# Reading a nanobody interface, change by change

The target is a nucleotidyltransferase domain-containing protein from a Candidatus Woesearchaeota archaeon, possibly just one domain of it. The site is a mostly helical surface with both charged and hydrophobic side chains. All structures and binding effects here are computed, not measured.

Target sequence: MEGAIANANTEKNRVLQKLPGFVRKVVEDIKKNEKVVAIILFGSWTKGRVTPLSDIDLAVIIKEPDPKTEAEIGSMCSRMIDISLFHKLPVYIQHSILKDGIVLYLKKEDEDFYKEVVLKVIRNYLEMEWIYRKRLKEVFG

Starting binder, a 115-residue nanobody: QVQLQESGGGLVQAGGSLRLSCAVSGIGALPNSLYWYRQAPGKQRELVAIIFRSEIIIYADSAKGRFTISRDNTKNTVYLQMDNLKPEDTAVYYCNAWQGKRDYWGQGTQVTVSS

A model of the two together, with the target as the first chain:
Amino acid sequence: MEGAIANANTEKNRVLQKLPGFVRKVVEDIKKNEKVVAIILFGSWTKGRVTPLSDIDLAVIIKEPDPKTEAEIGSMCSRMIDISLFHKLPVYIQHSILKDGIVLYLKKEDEDFYKEVVLKVIRNYLEMEWIYRKRLKEVFG
Amino acid sequence: QVQLQESGGGLVQAGGSLRLSCAVSGIGALPNSLYWYRQAPGKQRELVAIIFRSEIIIYADSAKGRFTISRDNTKNTVYLQMDNLKPEDTAVYYCNAWQGKRDYWGQGTQVTVSS
């Protein structure tokens, strides 16, 4: 527990210090909603080669989504910050975010929920991939 | 050019143990995430365990309590310790890494558990 949590916090802190201050403010505002489980940075900023014109892509995992919560979180986007509600994304995008993204925030009390989300996305992704591969072989040989 | 090489598979009796290794080469550090999958003949590939660079670890239900994933950054190697093996664990085990939106797979190592 301590080692994994400490390493995750170290990576998070290093990335957070490189982000513009207004992004850190948005992350702190999103965290205030009690249904927020995790905030994940993805896209160009995860690659370390960032220009001043690069958009900030944040995916937000929420527990028990409802229209009020979705509207509140979604309204926090801006010209420089794209906010995606994780549960509304297509499975292959969810999968990419989980594999490539940097977790900026994970609510400690909801770690098991987060892990179940990851497992569900991977199962769905593998099932879609399996069906797609079978269909290609049936159609094209 | 990331390359993955699995080793440690073999034939073992039910209740036994095996330790799989995934050696990572072609880069100076372990990738952002490393996965163990398995696939039995005629079945869908399934997740076994994940270890992230942040050291968050996730196990599939079939592995929980019996398998342990770990990493050795000095050897650029990820391990899957498999205890209390069952015939249902018989499969080809693959390590998989995701780095820079690219998917890297090893060749697989056969694990066969006899009753």

Numbering is sequential along each chain rather than by an antibody scheme. Every change is to the binder, and each variant is built from and compared with the baseline, the best design so far.

## Tyr35 to Asp and Ile58 to Trp

Do these changes strengthen predicted binding?

Result: No, it gets far weaker. In the baseline, Tyr35 in CDR1 rests against target Lys99 and Ile122, and Ile58 in CDR2 against target Lys115, Val118 and Leu119. The variant has no reliable pose. Losing the ring or adding bulk could each be responsible.

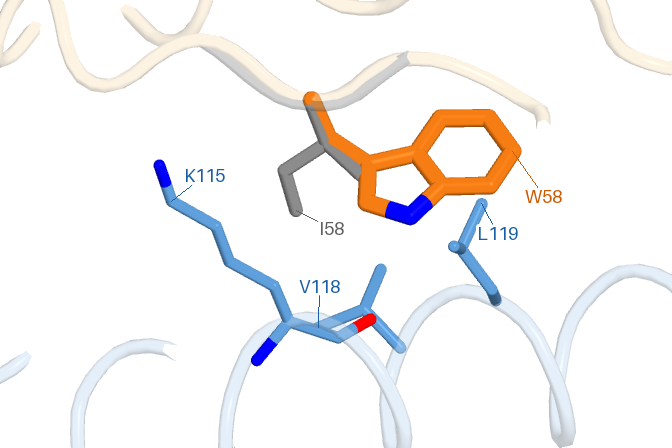
Ile58 to Trp, overlaid on the earlier pose, with the old side chain gray, the new one orange, and target Lys115, Val118 and Leu119 blue. Throughout, dashed lines are the polar contacts of just the one model drawn; the text counts only contacts that most of the models share.

## Ile56 to Ser

Can you say whether this change raises predicted binding?

Result: It doesn't; it lowers it sharply. Ile56 in CDR2 only grazes target Leu106, yet serine leaves the placement uncertain. So light a contact hardly explains the loss, though hydrophobic bulk may help support the loop.

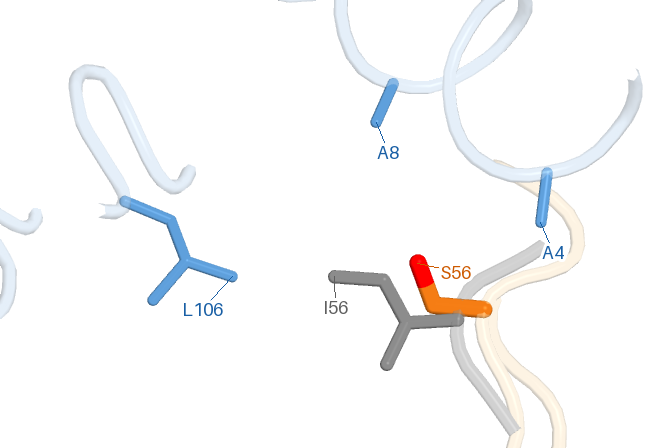
Ile56 to Ser, overlaid on the earlier pose, with target Ala4, Ala8 and Leu106.

## Ser33 to Met

Is this variant expected to hold the target as well as before?

Result: No, far less well. Ser33 in CDR1 just brushes target Lys99, and with methionine no dependable complex emerges. There may be too little room for a long side chain.

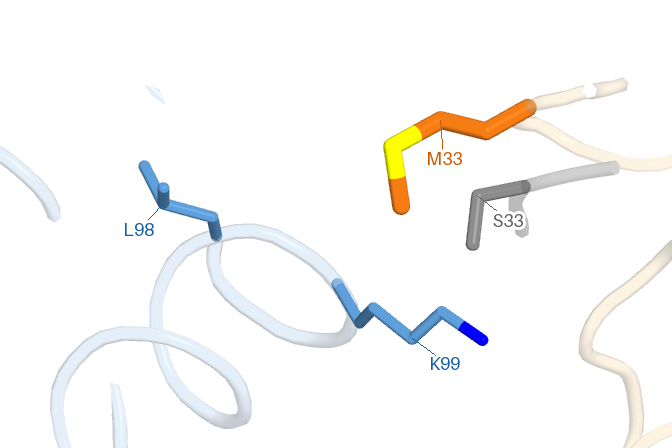
Ser33 to Met, with target Leu98 and Lys99.

## Ser33 to Asp and Tyr35 to Lys

Would you keep this variant or drop it?

Result: Drop it; predicted binding suffers badly, and the pose becomes unreliable. Aspartate could in principle pair with target Lys99, but the new lysine replaces the ring covering Lys99 and Ile122 with a potentially repulsive charge. Neither change is tested alone.

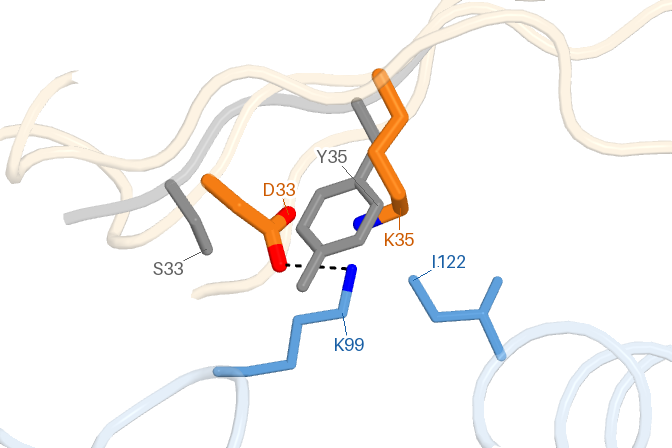
Ser33 to Asp and Tyr35 to Lys, with target Lys99 and Ile122.

## Ile58 to Tyr

Is this variant predicted to improve on the baseline?

Result: No, it is a large step backward, with no trustworthy pose. This single change suggests that an aromatic ring fits poorly where isoleucine meets target Lys115, Val118 and Leu119.

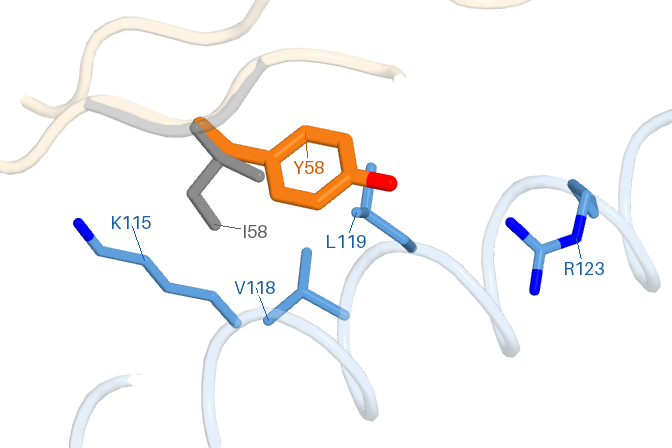
Ile58 to Tyr, overlaid on the earlier pose, with target Lys115, Val118, Leu119 and Arg123.

## Ile58 to Val

Where does this variant land relative to the baseline?

Result: On par in predicted binding. Valine, one carbon smaller and similarly branched, loses target Val118 but keeps Lys115 and Leu119, which appears to suffice. The baseline retains isoleucine.

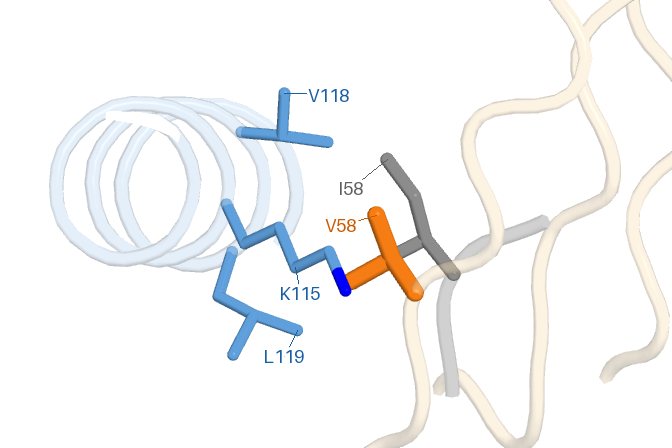
Ile58 to Val, with target Lys115, Val118 and Leu119.

## Arg53 to Asn

Does this change strengthen predicted binding?

Result: Yes, and the variant becomes the baseline. Arg53 in CDR2 skims target Glu11, while asparagine makes no lasting contact. In the framework, binder Asp61 no longer sits near the like-charged target Glu116, and binder Gln44 loses its contact with target Glu127. Less repulsion might help, but the contacts offer no clear explanation.

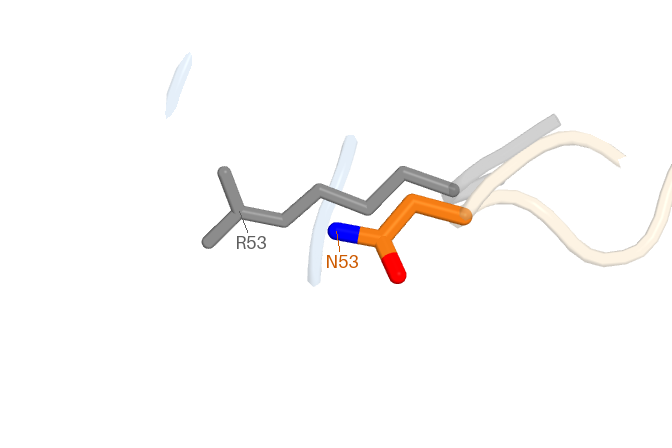
Arg53 to Asn, with the old binder overlaid on the new pose and no target residue near enough to draw.

## Ile58 to Ala and Asn96 to Ala

Can you say whether this pair raises predicted binding?

Result: It doesn't; it lowers it greatly, leaving no settled pose. Alanine offers little to the target's Lys115, Val118 and Leu119 patch, and cannot replace the hydrogen bond from Asn96 in CDR3 to target Lys99. Either loss could matter.

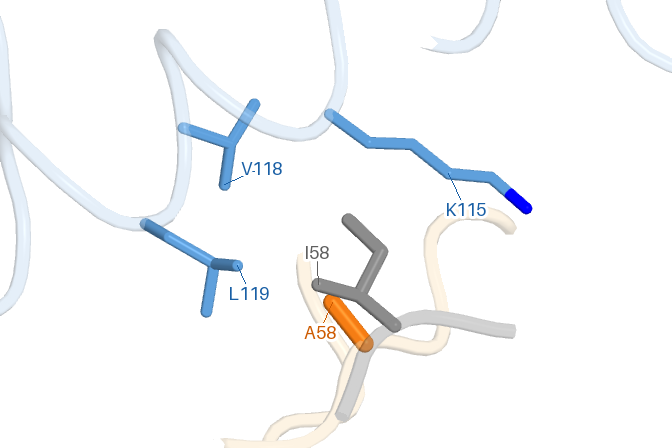
Ile58 to Ala, with target Lys115, Val118 and Leu119.

## Ile58 to Val and Trp98 to Tyr

Is this variant expected to hold the target as well as before?

Result: Yes, about as well, so the baseline stands. Valine again gives up target Val118. In CDR3, tyrosine lies against target Lys99 and Asp100 as tryptophan does, suggesting that a smaller ring serves. Binder Gln44 gains a hydrogen bond to the backbone of target Leu126, with no net benefit.

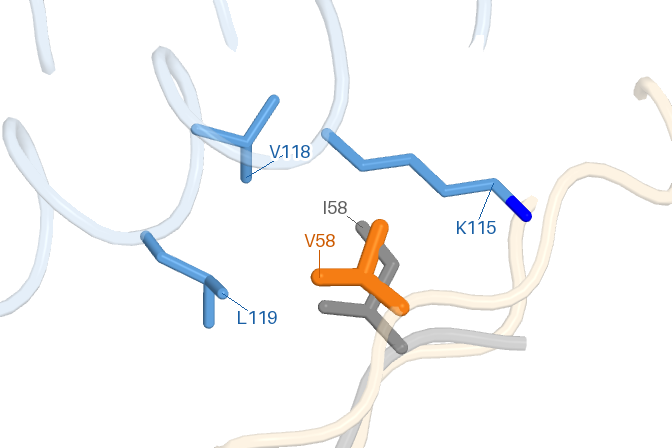
Ile58 to Val, with target Lys115, Val118 and Leu119.

## Ile57 to Ser and Tyr59 to Pro

Would you keep this variant or drop it?

Result: Drop it; predicted binding falls steeply and the placement is uncertain. In CDR2, Ile57 hydrogen-bonds through its backbone to target Lys115, and Tyr59 lightly touches target Leu119. Proline may distort this stretch, though serine cannot be cleared.

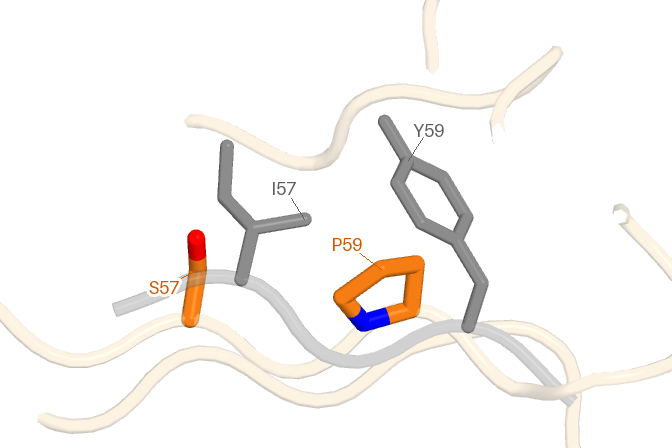
Ile57 to Ser and Tyr59 to Pro, with no target residue near enough to draw.

## Ile56 to Ala

Is this variant predicted to improve on the baseline?

Result: No, it is a step backward. Ile56 now rests against target Lys115, whereas alanine only grazes target Ile5. The binder shifts: Gln44 regains target Glu127, but Tyr35 loses target Ile122 and Ile57 loses its hydrogen bond to target Lys115. As with serine, a small side chain seems unable to steady CDR2.

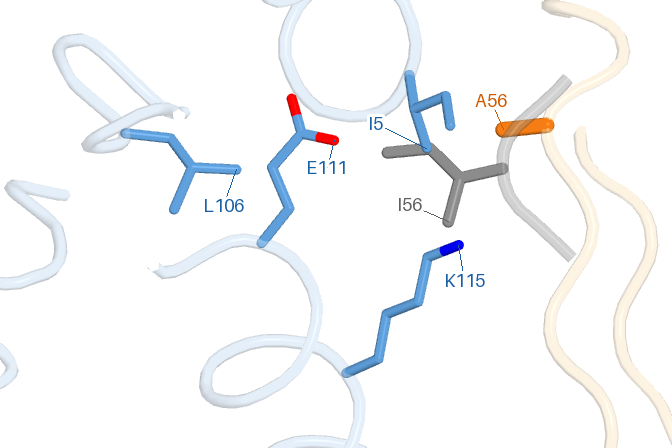
Ile56 to Ala, with target Ile5, Leu106, Glu111 and Lys115.

## Ile58 to Leu and Lys101 to Tyr

Where does this variant land relative to the baseline?

Result: Below it in predicted binding. Leucine keeps all three of isoleucine's partners. In CDR3, tyrosine retains lysine's contact with target Lys47, adds hydrogen bonds to target Thr46 and the Gly43 backbone, and meets target Asp100 through packing and its own backbone. Binder Trp98 also reaches target His95 and Ser96. These added contacts leave the decline unexplained.

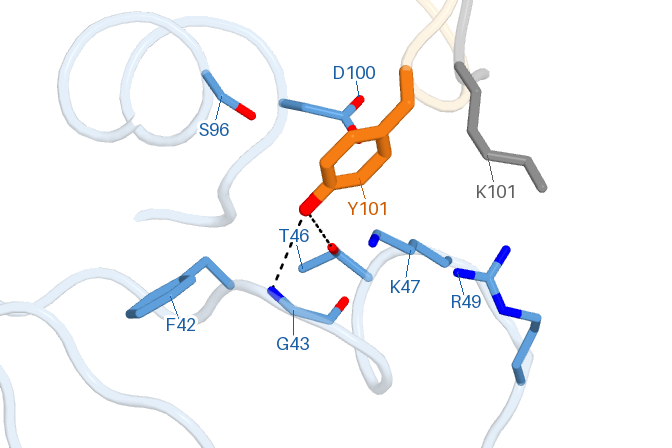
Lys101 to Tyr, with target Phe42, Gly43, Thr46, Lys47, Arg49, Ser96 and Asp100.

## Ile56 to Leu and Trp98 to His

Do these changes strengthen predicted binding?

Result: Yes, and both enter the baseline. Leucine extends the contact from target Lys115 to Glu111 and Tyr114. Histidine stays against target Lys99 and trades tryptophan's packing on target Asp100 for a hydrogen bond. Broader hydrophobic cover and a polar ring beside an acid are both plausible reasons, and the credit cannot be divided.

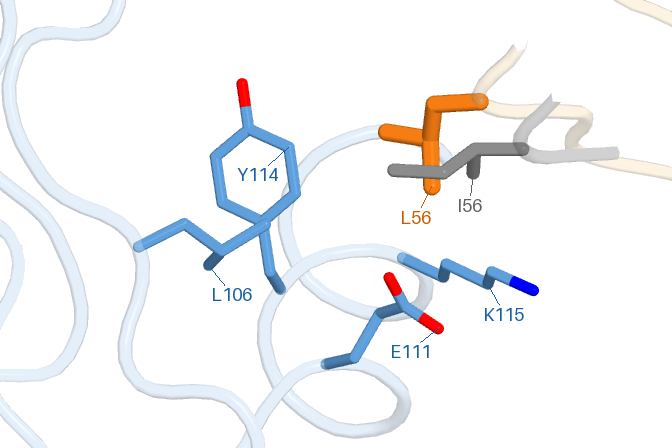
Ile56 to Leu, with target Leu106, Glu111, Tyr114 and Lys115.

## Tyr59 to His and Asp103 to Leu

Can you say whether this pair raises predicted binding?

Result: It doesn't; it lowers it drastically, with no credible pose. Leucine cannot form the salt bridge that Asp103 in CDR3 makes with target Lys99. That is a likely cause, although replacing Tyr59 beside target Leu119 may also contribute.

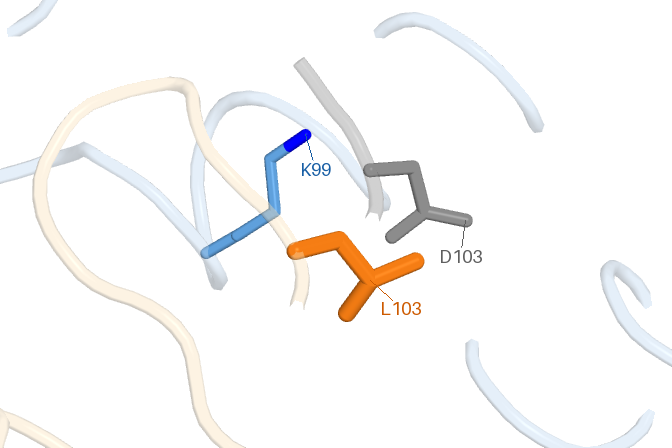
Asp103 to Leu, with target Lys99.

## Gly28 to Thr and Ser33 to Ala

Is this variant expected to hold the target as well as before?

Result: Yes, and even better; both CDR1 changes join the baseline. Position 28 has no persistent target contact before or after, and alanine loses serine's faint touch on target Lys99. Contacts do not explain the gain, which might come from a steadier loop.

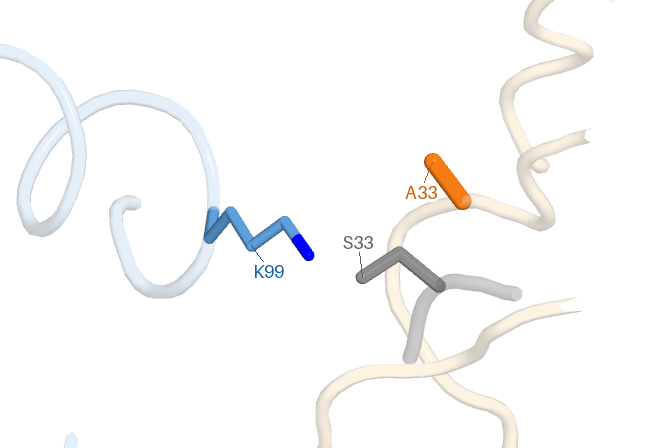
Ser33 to Ala, with target Lys99.

## Leu30 to Ile and Ile57 to Glu

Would you keep this variant or drop it?

Result: Either way; predicted binding barely shifts, and the baseline stays. In CDR1, position 30 exchanges target Ala8 for Asn7. Glu57 preserves the hydrogen bond to target Lys115, as suits a bond made through the binder's backbone.

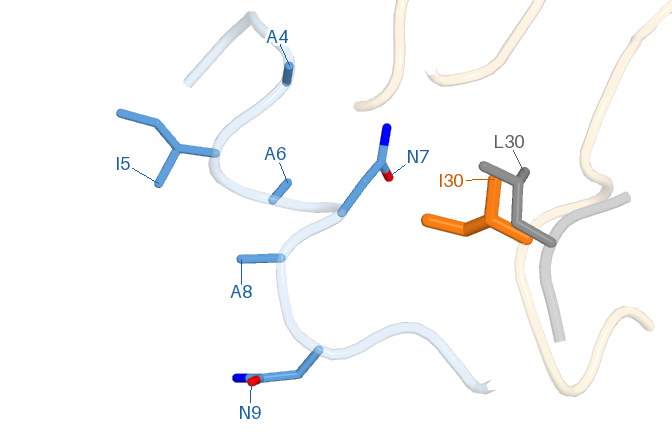
Leu30 to Ile, with target Ala4, Ile5, Ala6, Asn7, Ala8 and Asn9.

## What this target wants from a binder

The best design carries Gly28 to Thr, Ser33 to Ala, Arg53 to Asn, Ile56 to Leu and Trp98 to His. It is predicted to bind far better than the start, with a confidently modelled interface.

Final sequence: QVQLQESGGGLVQAGGSLRLSCAVSGITALPNALYWYRQAPGKQRELVAIIFNSELIIYADSAKGRFTISRDNTKNTVYLQMDNLKPEDTAVYYCNAHQGKRDYWGQGTQVTVSS

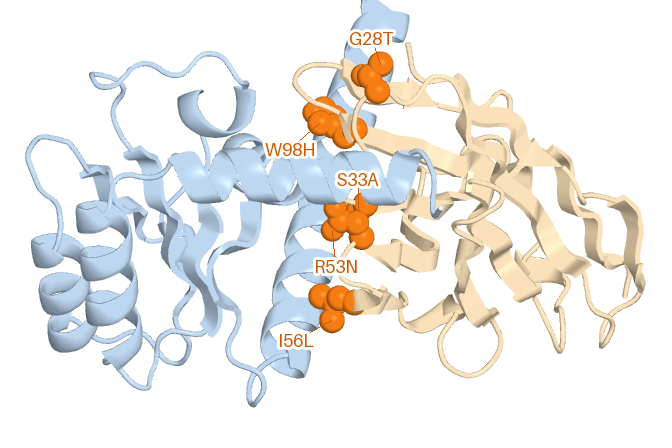
The final complex, with the target pale blue, the binder pale orange and the changed side chains as orange spheres.

The predictions favor surrounding target Lys99 with the binder's Tyr35 ring, a hydrogen bond from Asn96, a salt bridge from Asp103 and a ring at 98, where histidine also bonds to target Asp100. Along the helix bearing target Lys115, they favor medium aliphatic side chains in CDR2, leucine at 56 and isoleucine or valine at 58, with a backbone hydrogen bond from 57.

The framework contributes contacts that are not varied here: binder Leu47 meets target Ile122, Tyr37 meets Leu126, and Gln44 meets Glu127 and Trp130. Binder Lys64 forms a salt bridge with target Glu116, although binder Asp61 is again close to that acid.

The predictions argue against small residues at binder position 56, aromatics at 58 and methionine at 33. They also caution against replacing Tyr35, Tyr59, Asn96 or Asp103, though that evidence comes only from paired changes.